# Side-chain recognition between an antibody Fv and acylphosphatase

The target was acylphosphatase from *Pseudofrankia*.

Target sequence: MTATVFGMVQGVGFRDYVRTKGRRLGLVGSATNRADGGVDVVAEGPADACEALLELLVTGHTPGRTDRVEHTIGDAVGGMTGFVRR

Starting Fv, with heavy (HC) and light (LC) chains each numbered sequentially: VH: QVQLVQSGAEVKKPGSSVKVSCKASGGSFQYYWIGWVRQAPGQGLEWVGSVLPALGETNYARKFQGRVTITADKSSNIAYMELTSLRFEDTAVYYCARVKFVHTGPILPYANKVLDVWGQGTTVTVSS VL: QSALTQPPSASGSPGQSVTISCTGTYNDVGYGKFISWYQQHAGKVPKLMIFEVTKRPSGVPDRFSGSKSGNTASLTVSGLQAEDEADYYCSSYLQSESIFVFGGGTKLTVL

Computed backbone of the complex, before any changes:
Amino acid sequence: MTATVFGMVQGVGFRDYVRTKGRRLGLVGSATNRADGGVDVVAEGPADACEALLELLVTGHTPGRTDRVEHTIGDAVGGMTGFVRR
Amino acid sequence: QVQLVQSGAEVKKPGSSVKVSCKASGGSFQYYWIGWVRQAPGQGLEWVGSVLPALGETNYARKFQGRVTITADKSSNIAYMELTSLRFEDTAVYYCARVKFVHTGPILPYANKVLDVWGQGTTVTVSS
Amino acid sequence: QSALTQPPSASGSPGQSVTISCTGTYNDVGYGKFISWYQQHAGKVPKLMIFEVTKRPSGVPDRFSGSKSGNTASLTVSGLQAEDEADYYCSSYLQSESIFVFGGGTKLTVL
């Protein structure tokens, strides 16, 4: 799963929220600040766990203000160990 | 093919507590929210709260905050709703339901959630 | 929490169409918000009939349709049948409070 989160999501603890929830859901991946002010989320693991994370991004009490989430679900690429922020 | 099966009817006195169980089969129990809805006799549906079993994360309607505890046991696939300090007006059928997050496109502007699978209900009667 | 307003009852003869309204606010029914409809026969559990304002789950007949205008959603039952006699509830997910809200319900009678 990849997702791009738009809104006031940089500098408000959003990436740490995503990292913490992703790890507790048993996912590997990253949350990366974008130049346009959004955050890129990459998550790999069981399909239902990725779904749960996506649900939290859209409907959870995330830090800051989320205006829109764009997402794509595809096959795992592999090679990641853990969930990091960048 | 998710199915939800609830515990049997309860008769309780005012001031006591009740704990209703909801056993899930099918699907990945730990990754979907389990919600609780009650219906007093002759009345409409009322939201109580929900849990995400994988995280133990909960949301409660304000009316029940401080009196309700919703939990899940991932190993047994059972969610629980406990309501304390029972009153006569807590007499109701209590349903558990799966909260389905609906996303049909790449862009998700607003929450899209429904209750697509329901348990059979548990009648809780509060009488002196 | 917000309440959704439904008429307490509605009726129609077999073969007719009946529309049940669900009126709320900008935060629960307004632009971009999603409404679901649930059917409940007497003594039975609720069943999801409509989601995303207009969509039907698999197995729900296309004589059940949904629409929305402003802060009012509507459920229309066309070709009314005796088995449609039930209570109908509209619902929305109120994201700011992370809760579902329900209408008070409409008892549909088939004459």

All structures and binding effects described here were computed, and none was measured.

## Round 1

Relative to the starting design, HC Tyr110Arg with LC Gly32Met and LC Thr54Ser made the predicted interaction stronger, and this variant became the parent sequence. HC position 110, in CDR-H3, only grazed target Val58 with either side chain, and neither LC position made steady contact before or after. The contacts did not explain the gain.

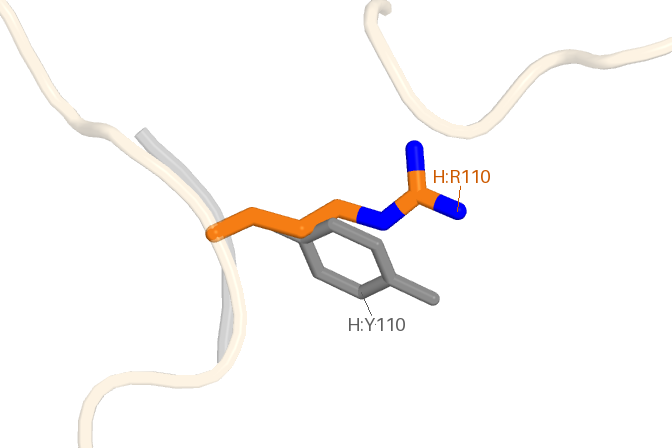
HC Tyr110Arg, with the old side chain in gray and the new in orange; target residues, blue in close-ups, are too distant to appear here. The close-ups each come from a single predicted structure, whose polar contacts are dashed; only those that persist from model to model count as bonds in the text.

## Round 2

The binder with HC Ser28His, HC Lys113Thr and LC Ser98Lys was predicted to be a much weaker hit than the parent sequence, which was retained. HC Lys113 in CDR-H3 had formed a salt bridge with target Glu55 and a hydrogen bond to Thr59, whereas the short, neutral threonine scarcely reached Thr59. That loss was a likely cause, since HC His28 preserved the bond to target Asp48, and LC Lys98 exchanged a bond to target His61 for one to the Gly60 backbone.

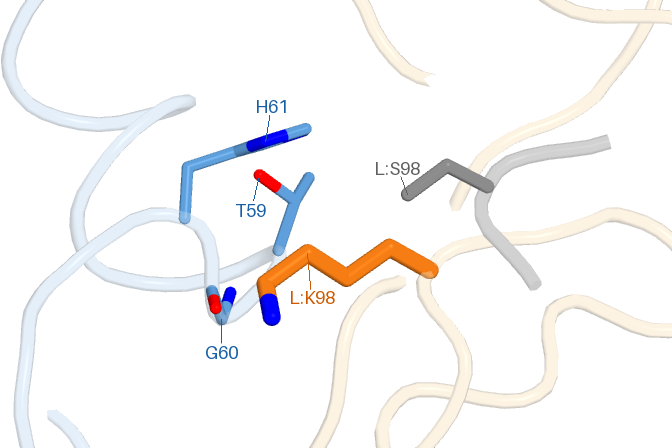
LC Ser98Lys with target Thr59, Gly60 and His61.

## Round 3

Once HC Leu52Ile, HC Gly105Asp and LC Ser98Val were made, the modelled grip was far looser, so the parent sequence stood. LC Val98, lacking a hydroxyl, lost the hydrogen bond to target His61. HC Ile52 gave up a marginal contact with target Leu56, and HC Asp105 only brushed His71, as glycine had. The lost bond or reduced backbone freedom in CDR-H3 may have contributed.

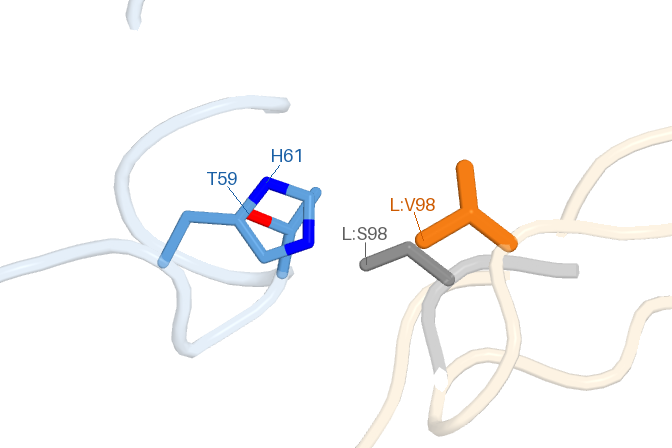
LC Ser98Val with target Thr59 and His61.

## Round 4

HC Phe101Asn, HC Ile107Val and LC Ser96Thr made the predicted interaction much weaker and were discarded. HC Phe101 in CDR-H3 had covered Leu54, Glu55, Val58 and Thr59 on a target helix. Asparagine touched Val58 and hydrogen-bonded to Glu55, probably a poor exchange for a broad nonpolar face. HC Val107 also lost contact with target Arg68, and HC His103 with Glu51, while LC position 96 stayed peripheral.

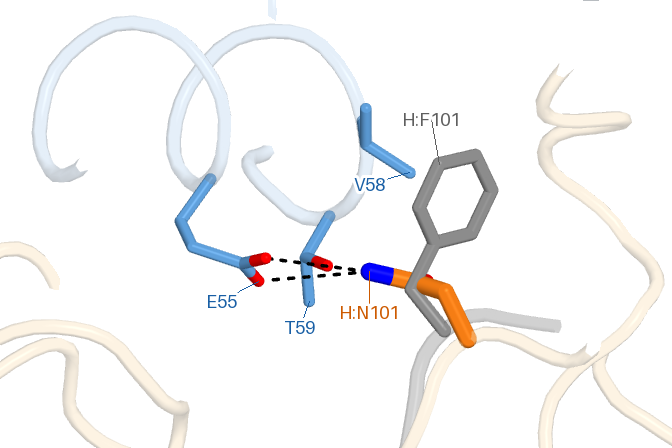
HC Phe101Asn with target Glu55, Val58 and Thr59, the old binder superposed on the new pose.

## Round 5

With HC Glu57Gln, HC Lys113Phe and LC Ser96Thr, the binder was a much weaker predicted hit, and the parent sequence was kept. HC Gln57 in CDR-H2 replaced a salt bridge to target Lys21 with hydrogen bonds to Tyr17 and Lys21. HC Phe113 lay against target Glu55, Val58 and Thr59 but offered no charge, and LC Thr96 made no steady contact. The new contacts apparently could not compensate for the lost ion pairs.

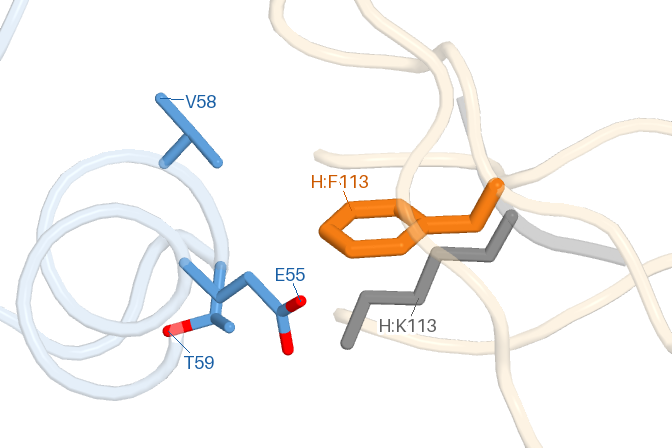
HC Lys113Phe with target Glu55, Val58 and Thr59.

## Round 6

After HC Thr104Ser, HC Pro109Lys and HC Arg110Tyr, the binder was expected to grip more tightly, and it became the parent sequence. HC Pro109 had only skimmed target Asp67, whereas lysine rested against Arg68 on the same strand, a plausible source of the gain. HC position 104 remained out of steady contact, and the restored HC Tyr110 still only grazed target Val58.

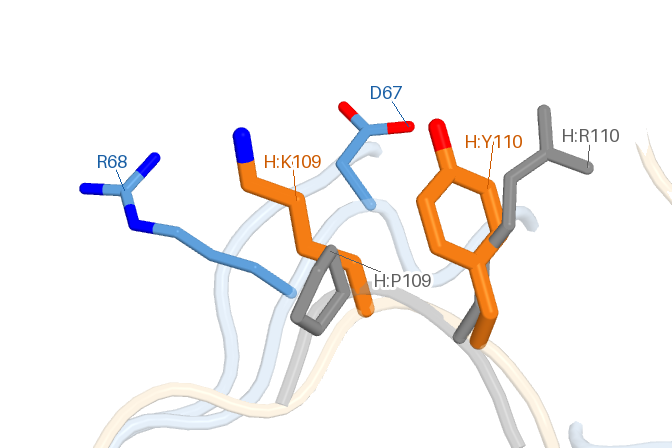
HC Pro109Lys and HC Arg110Tyr with target Asp67 and Arg68.

## Round 7

Relative to the parent sequence, HC Phe101Arg, HC Pro106Ile and LC Ser96Thr greatly weakened the computed interaction and were dropped. HC Arg101 gained a salt bridge to target Glu51 but no longer covered Val58 and Thr59, again suggesting that a polar bond could not replace the ring. HC Ile106 kept the backbone bonds to target His71, although HC Lys109 lost touch with Arg68. LC Thr96 had no steady partner.

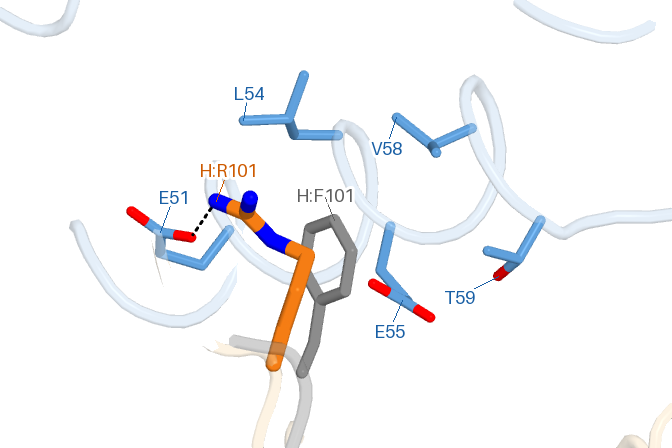
HC Phe101Arg with target Glu51, Leu54, Glu55, Val58 and Thr59.

## Round 8

The binder with HC Ser28Thr, HC Tyr110Val and HC Lys113Arg was predicted to be a comparable hit and did not displace the parent sequence. HC Arg113 preserved the salt bridge to target Glu55, HC Thr28 kept the hydrogen bond to Asp48, and HC Val110 remained marginal. Although the hydrogen bond to target Thr59 was gone, conserving the positive charge at HC position 113 appeared sufficient.

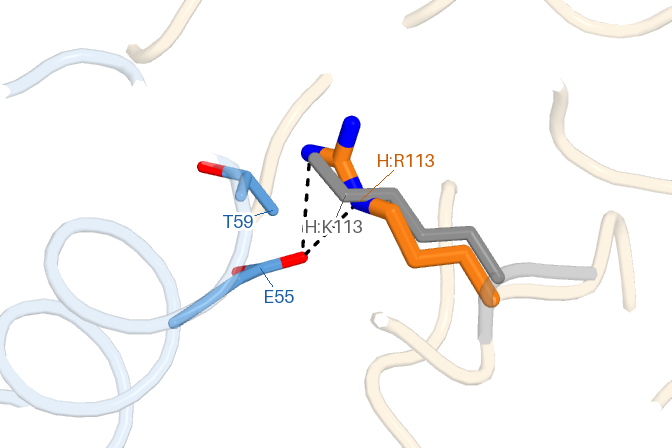
HC Lys113Arg with target Glu55 and Thr59.

## Round 9

Once HC Tyr31Ile, HC Ala111Tyr and LC Gln95Arg were made, the predicted grip was far looser, leaving the parent sequence in place. HC Tyr31 in CDR-H1 had spanned target Leu25, Asp48 and Ala49, but isoleucine reached only Asp48. LC Arg95 lost the hydrogen bond to the target Val58 backbone. HC Tyr111 added contact with Val58, yet HC Phe101 and HC His103 both withdrew from target Leu54, possibly because of crowding.

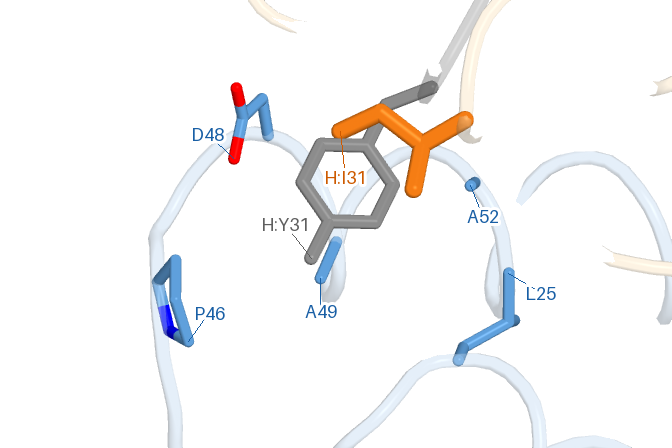
HC Tyr31Ile with target Leu25, Pro46, Asp48, Ala49 and Ala52.

## Round 10

HC Trp33Thr, HC Phe101Trp and HC Leu108Val made the modelled interaction weaker and were not kept. HC Trp101 covered the same helical residues as phenylalanine. The shorter HC Val108 retained its backbone bond to target Val69 but no longer reached Leu54 or His71, and HC Thr33 lost slight contacts with Glu55 and Leu56. Reduced packing at these two shortened side chains may have accounted for the decline.

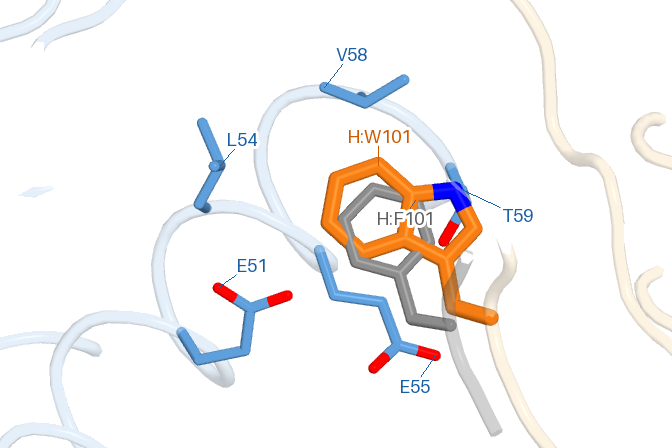
HC Phe101Trp with target Glu51, Leu54, Glu55, Val58 and Thr59.

## Round 11

With HC Val102Asn, HC Lys109Val and HC Ala111Pro, the binder was a stronger predicted hit and became the parent sequence. HC Val109 still met target Arg68, HC Pro111 still met Thr59, and HC position 102 stayed out of steady contact. Elsewhere, HC His103 gained a backbone hydrogen bond to target His71 and LC Gln95 settled against Thr59, while HC Ile107 drew away from Glu70. Proline and β-branched valine restrict the backbone and may have steadied a favorable CDR-H3 shape.

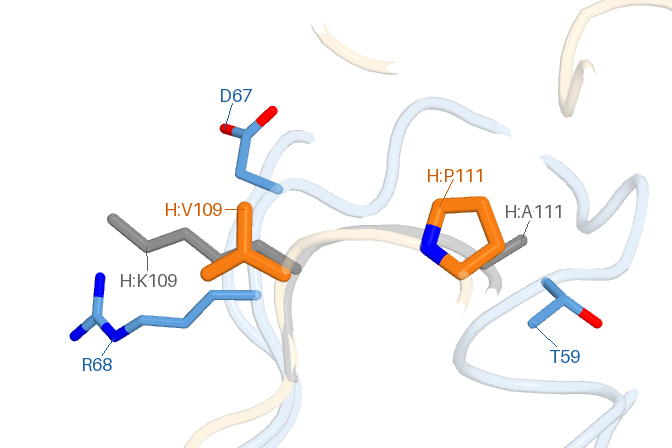
HC Lys109Val and HC Ala111Pro with target Thr59, Asp67 and Arg68.

## Round 12

After HC Leu55Trp, HC His103Lys and HC Gly105Ser, the binder was expected to grip more loosely than the parent sequence, which was retained. HC Trp55 in CDR-H2 extended its contacts to target Lys21 and Leu56, and HC Ser105 kept a backbone bond to His71. HC Lys103 gained a salt bridge to target Glu51 but forfeited the hydrogen bonds to His71. Those directional bonds may have mattered more than the added contacts.

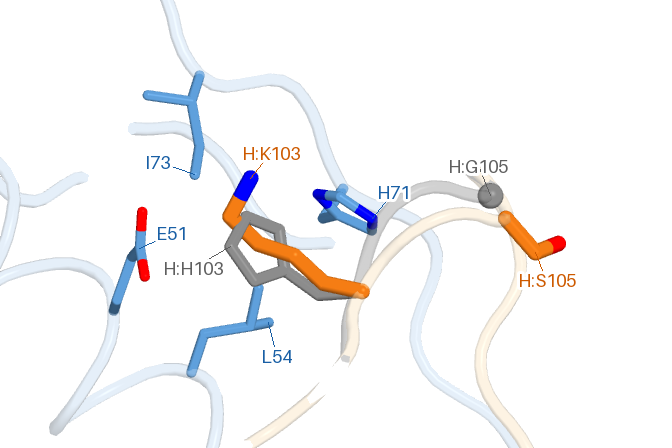
HC His103Lys and HC Gly105Ser with target Glu51, Leu54, His71 and Ile73.

## Round 13

Relative to the parent sequence, HC Pro106Thr, HC Lys113Thr and LC Tyr93Leu made the predicted interaction much weaker and were discarded. HC Thr106 maintained the backbone bonds to target His71, and LC Leu93 lost only a faint contact with Thr59. As in round 2, HC Thr113 lost the bonds to target Glu55 and Thr59, making it the likeliest cause.

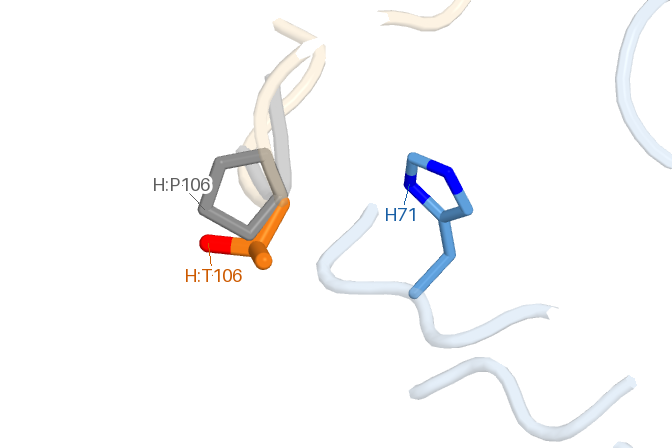
HC Pro106Thr with target His71.

## Round 14

The binder with HC Phe101Tyr, HC Gly105Ala and HC Tyr110Asp was computed to be a weaker hit, so the parent sequence stood. HC Tyr101 held target Leu54, Glu55 and Val58 but lost Thr59. HC Ala105 kept its backbone bond to target His71, and HC Asp110 made no steady contact. The added ring hydroxyl, the loss of glycine or the new charge could each have been unfavorable.

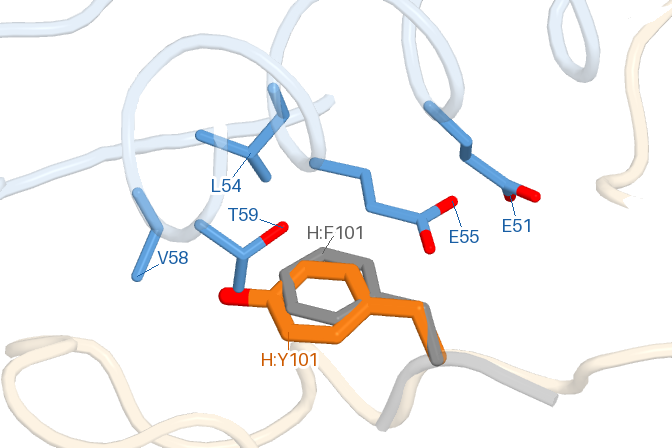
HC Phe101Tyr with target Glu51, Leu54, Glu55, Val58 and Thr59.

## Round 15

Once HC Tyr31Asp, HC Leu108Lys and HC Pro111Lys were made, the predicted grip was far looser, and the variant was dropped. It could not be placed reliably on the target, so its contacts were unknown. In the parent sequence, HC Leu108 had nestled against target Leu54, Val58 and His71, HC Tyr31 against Leu25, Asp48, Ala49 and Ala52, and HC Pro111 against Thr59. Charged groups are costly to strip of water and probably suited these packing sites poorly.

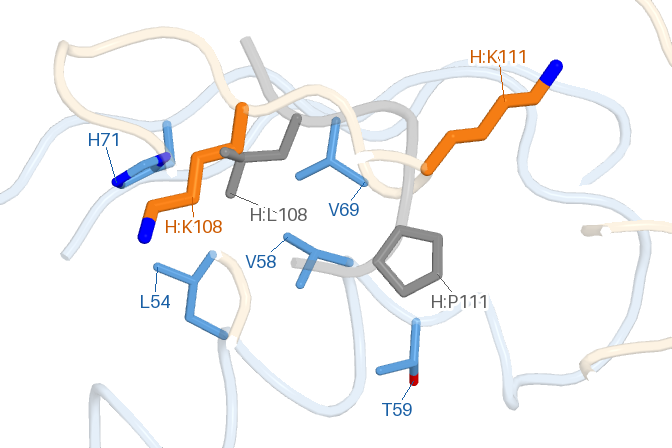
HC Leu108Lys and HC Pro111Lys with target Leu54, Val58, Thr59, Val69 and His71.

## Round 16

HC Phe101Leu, HC His103Gly and HC Pro106Asp greatly weakened the modelled interaction and were not kept. HC Leu101 barely reached target Leu54 and Glu55, HC Gly103 lost the packing against Glu51 and Leu54, and neither HC Gly103 nor HC Asp106 hydrogen-bonded to His71. CDR-H3 seemed to have loosened from helix and strand together.

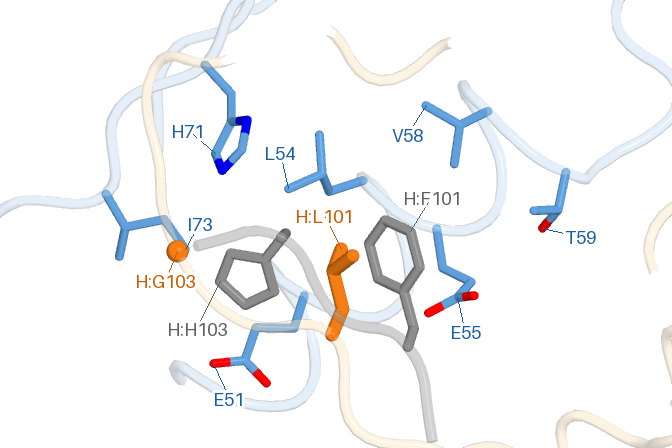
HC Phe101Leu and HC His103Gly with target Glu51, Leu54, Glu55, Val58, Thr59, His71 and Ile73.

## Round 17

With HC Ala54Asp, HC Phe101Asn and HC Pro106Gln, the binder was a much weaker predicted hit, and the parent sequence remained. The modelled complex was too uncertain to assign contacts. HC Ala54 had only grazed target Arg24 and Leu25, and HC Pro106 had bonded to His71 through its backbone. Removal of the HC Phe101 ring from the helix was a plausible cause, as in round 4.

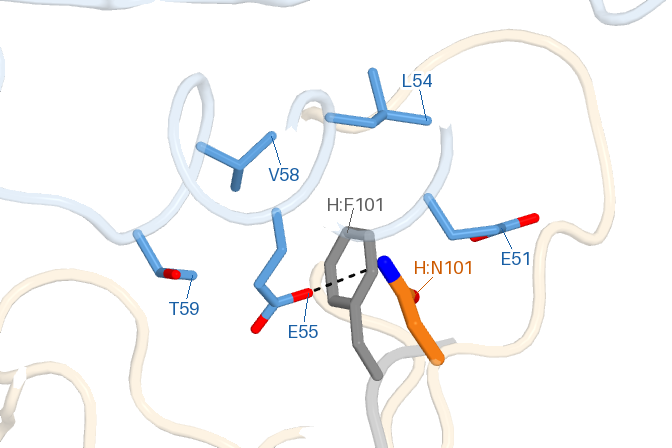
HC Phe101Asn with target Glu51, Leu54, Glu55, Val58 and Thr59.

## Round 18

After HC Leu52Trp, HC Gly105Ala and HC Ile107Leu, the binder was expected to grip more loosely than the parent sequence, which was kept. HC Trp52 newly reached target Ala52, Glu55 and Leu56, HC Leu107 made fuller contact with Arg68 and Glu70, and HC Ala105 retained its bond to His71. These contacts did not explain the decline, although every variant that replaced HC Gly105 had fared worse.

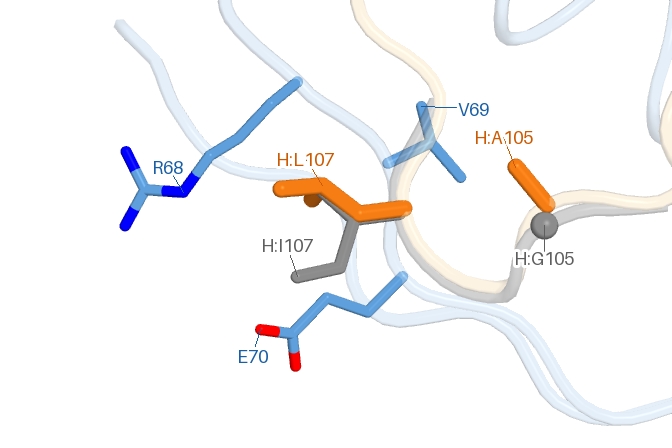
HC Ile107Leu and HC Gly105Ala with target Arg68, Val69 and Glu70.

## The resulting design

The best design was that of round 11, predicted to bind far better than the start. It carried HC Val102Asn, HC Thr104Ser, HC Pro109Val, HC Ala111Pro, LC Gly32Met and LC Thr54Ser.

Final sequence: VH: QVQLVQSGAEVKKPGSSVKVSCKASGGSFQYYWIGWVRQAPGQGLEWVGSVLPALGETNYARKFQGRVTITADKSSNIAYMELTSLRFEDTAVYYCARVKFNHSGPILVYPNKVLDVWGQGTTVTVSS VL: QSALTQPPSASGSPGQSVTISCTGTYNDVGYMKFISWYQQHAGKVPKLMIFEVSKRPSGVPDRFSGSKSGNTASLTVSGLQAEDEADYYCSSYLQSESIFVFGGGTKLTVL

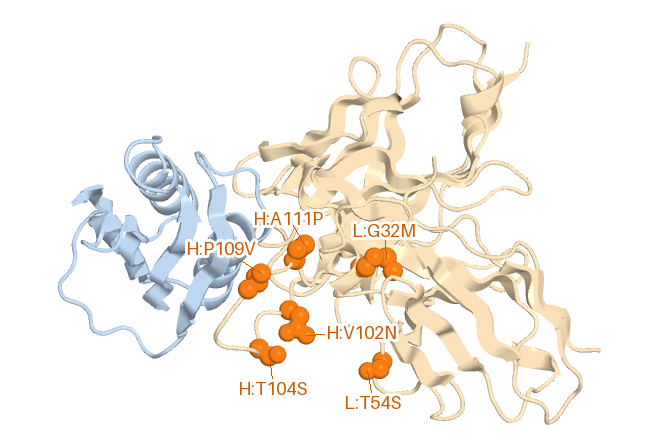
The final complex, with the target in pale blue, the binder in pale orange and side chains that differ from the start as orange spheres.

## What the target asked of a binder

Because substitutions always came in threes, preferences at single positions remained inferences. Against the target helix bearing Leu54, Glu55, Val58 and Thr59, the predictions favored phenylalanine at HC 101, leucine at HC 108, a compact residue such as proline at HC 111, and lysine or arginine at HC 113. Along the target strand from Arg68 to His71, they favored histidine at HC 103, glycine at HC 105, backbone hydrogen bonds from HC 106 and HC 108, and a side chain at HC 109 that reached Arg68.

Around this core, the favored designs kept a small hydroxyl residue at HC 28, tyrosine at HC 31, leucine at HC 55, glutamate at HC 57 opposite target Lys21, and the polar LC Gln95 and LC Ser98. The predictions disfavored removing the existing salt bridges, shrinking or charging the main packing residues, and adding bulk merely to touch more surface. Predicted gains came from changes at peripheral positions that left the central side chains in place.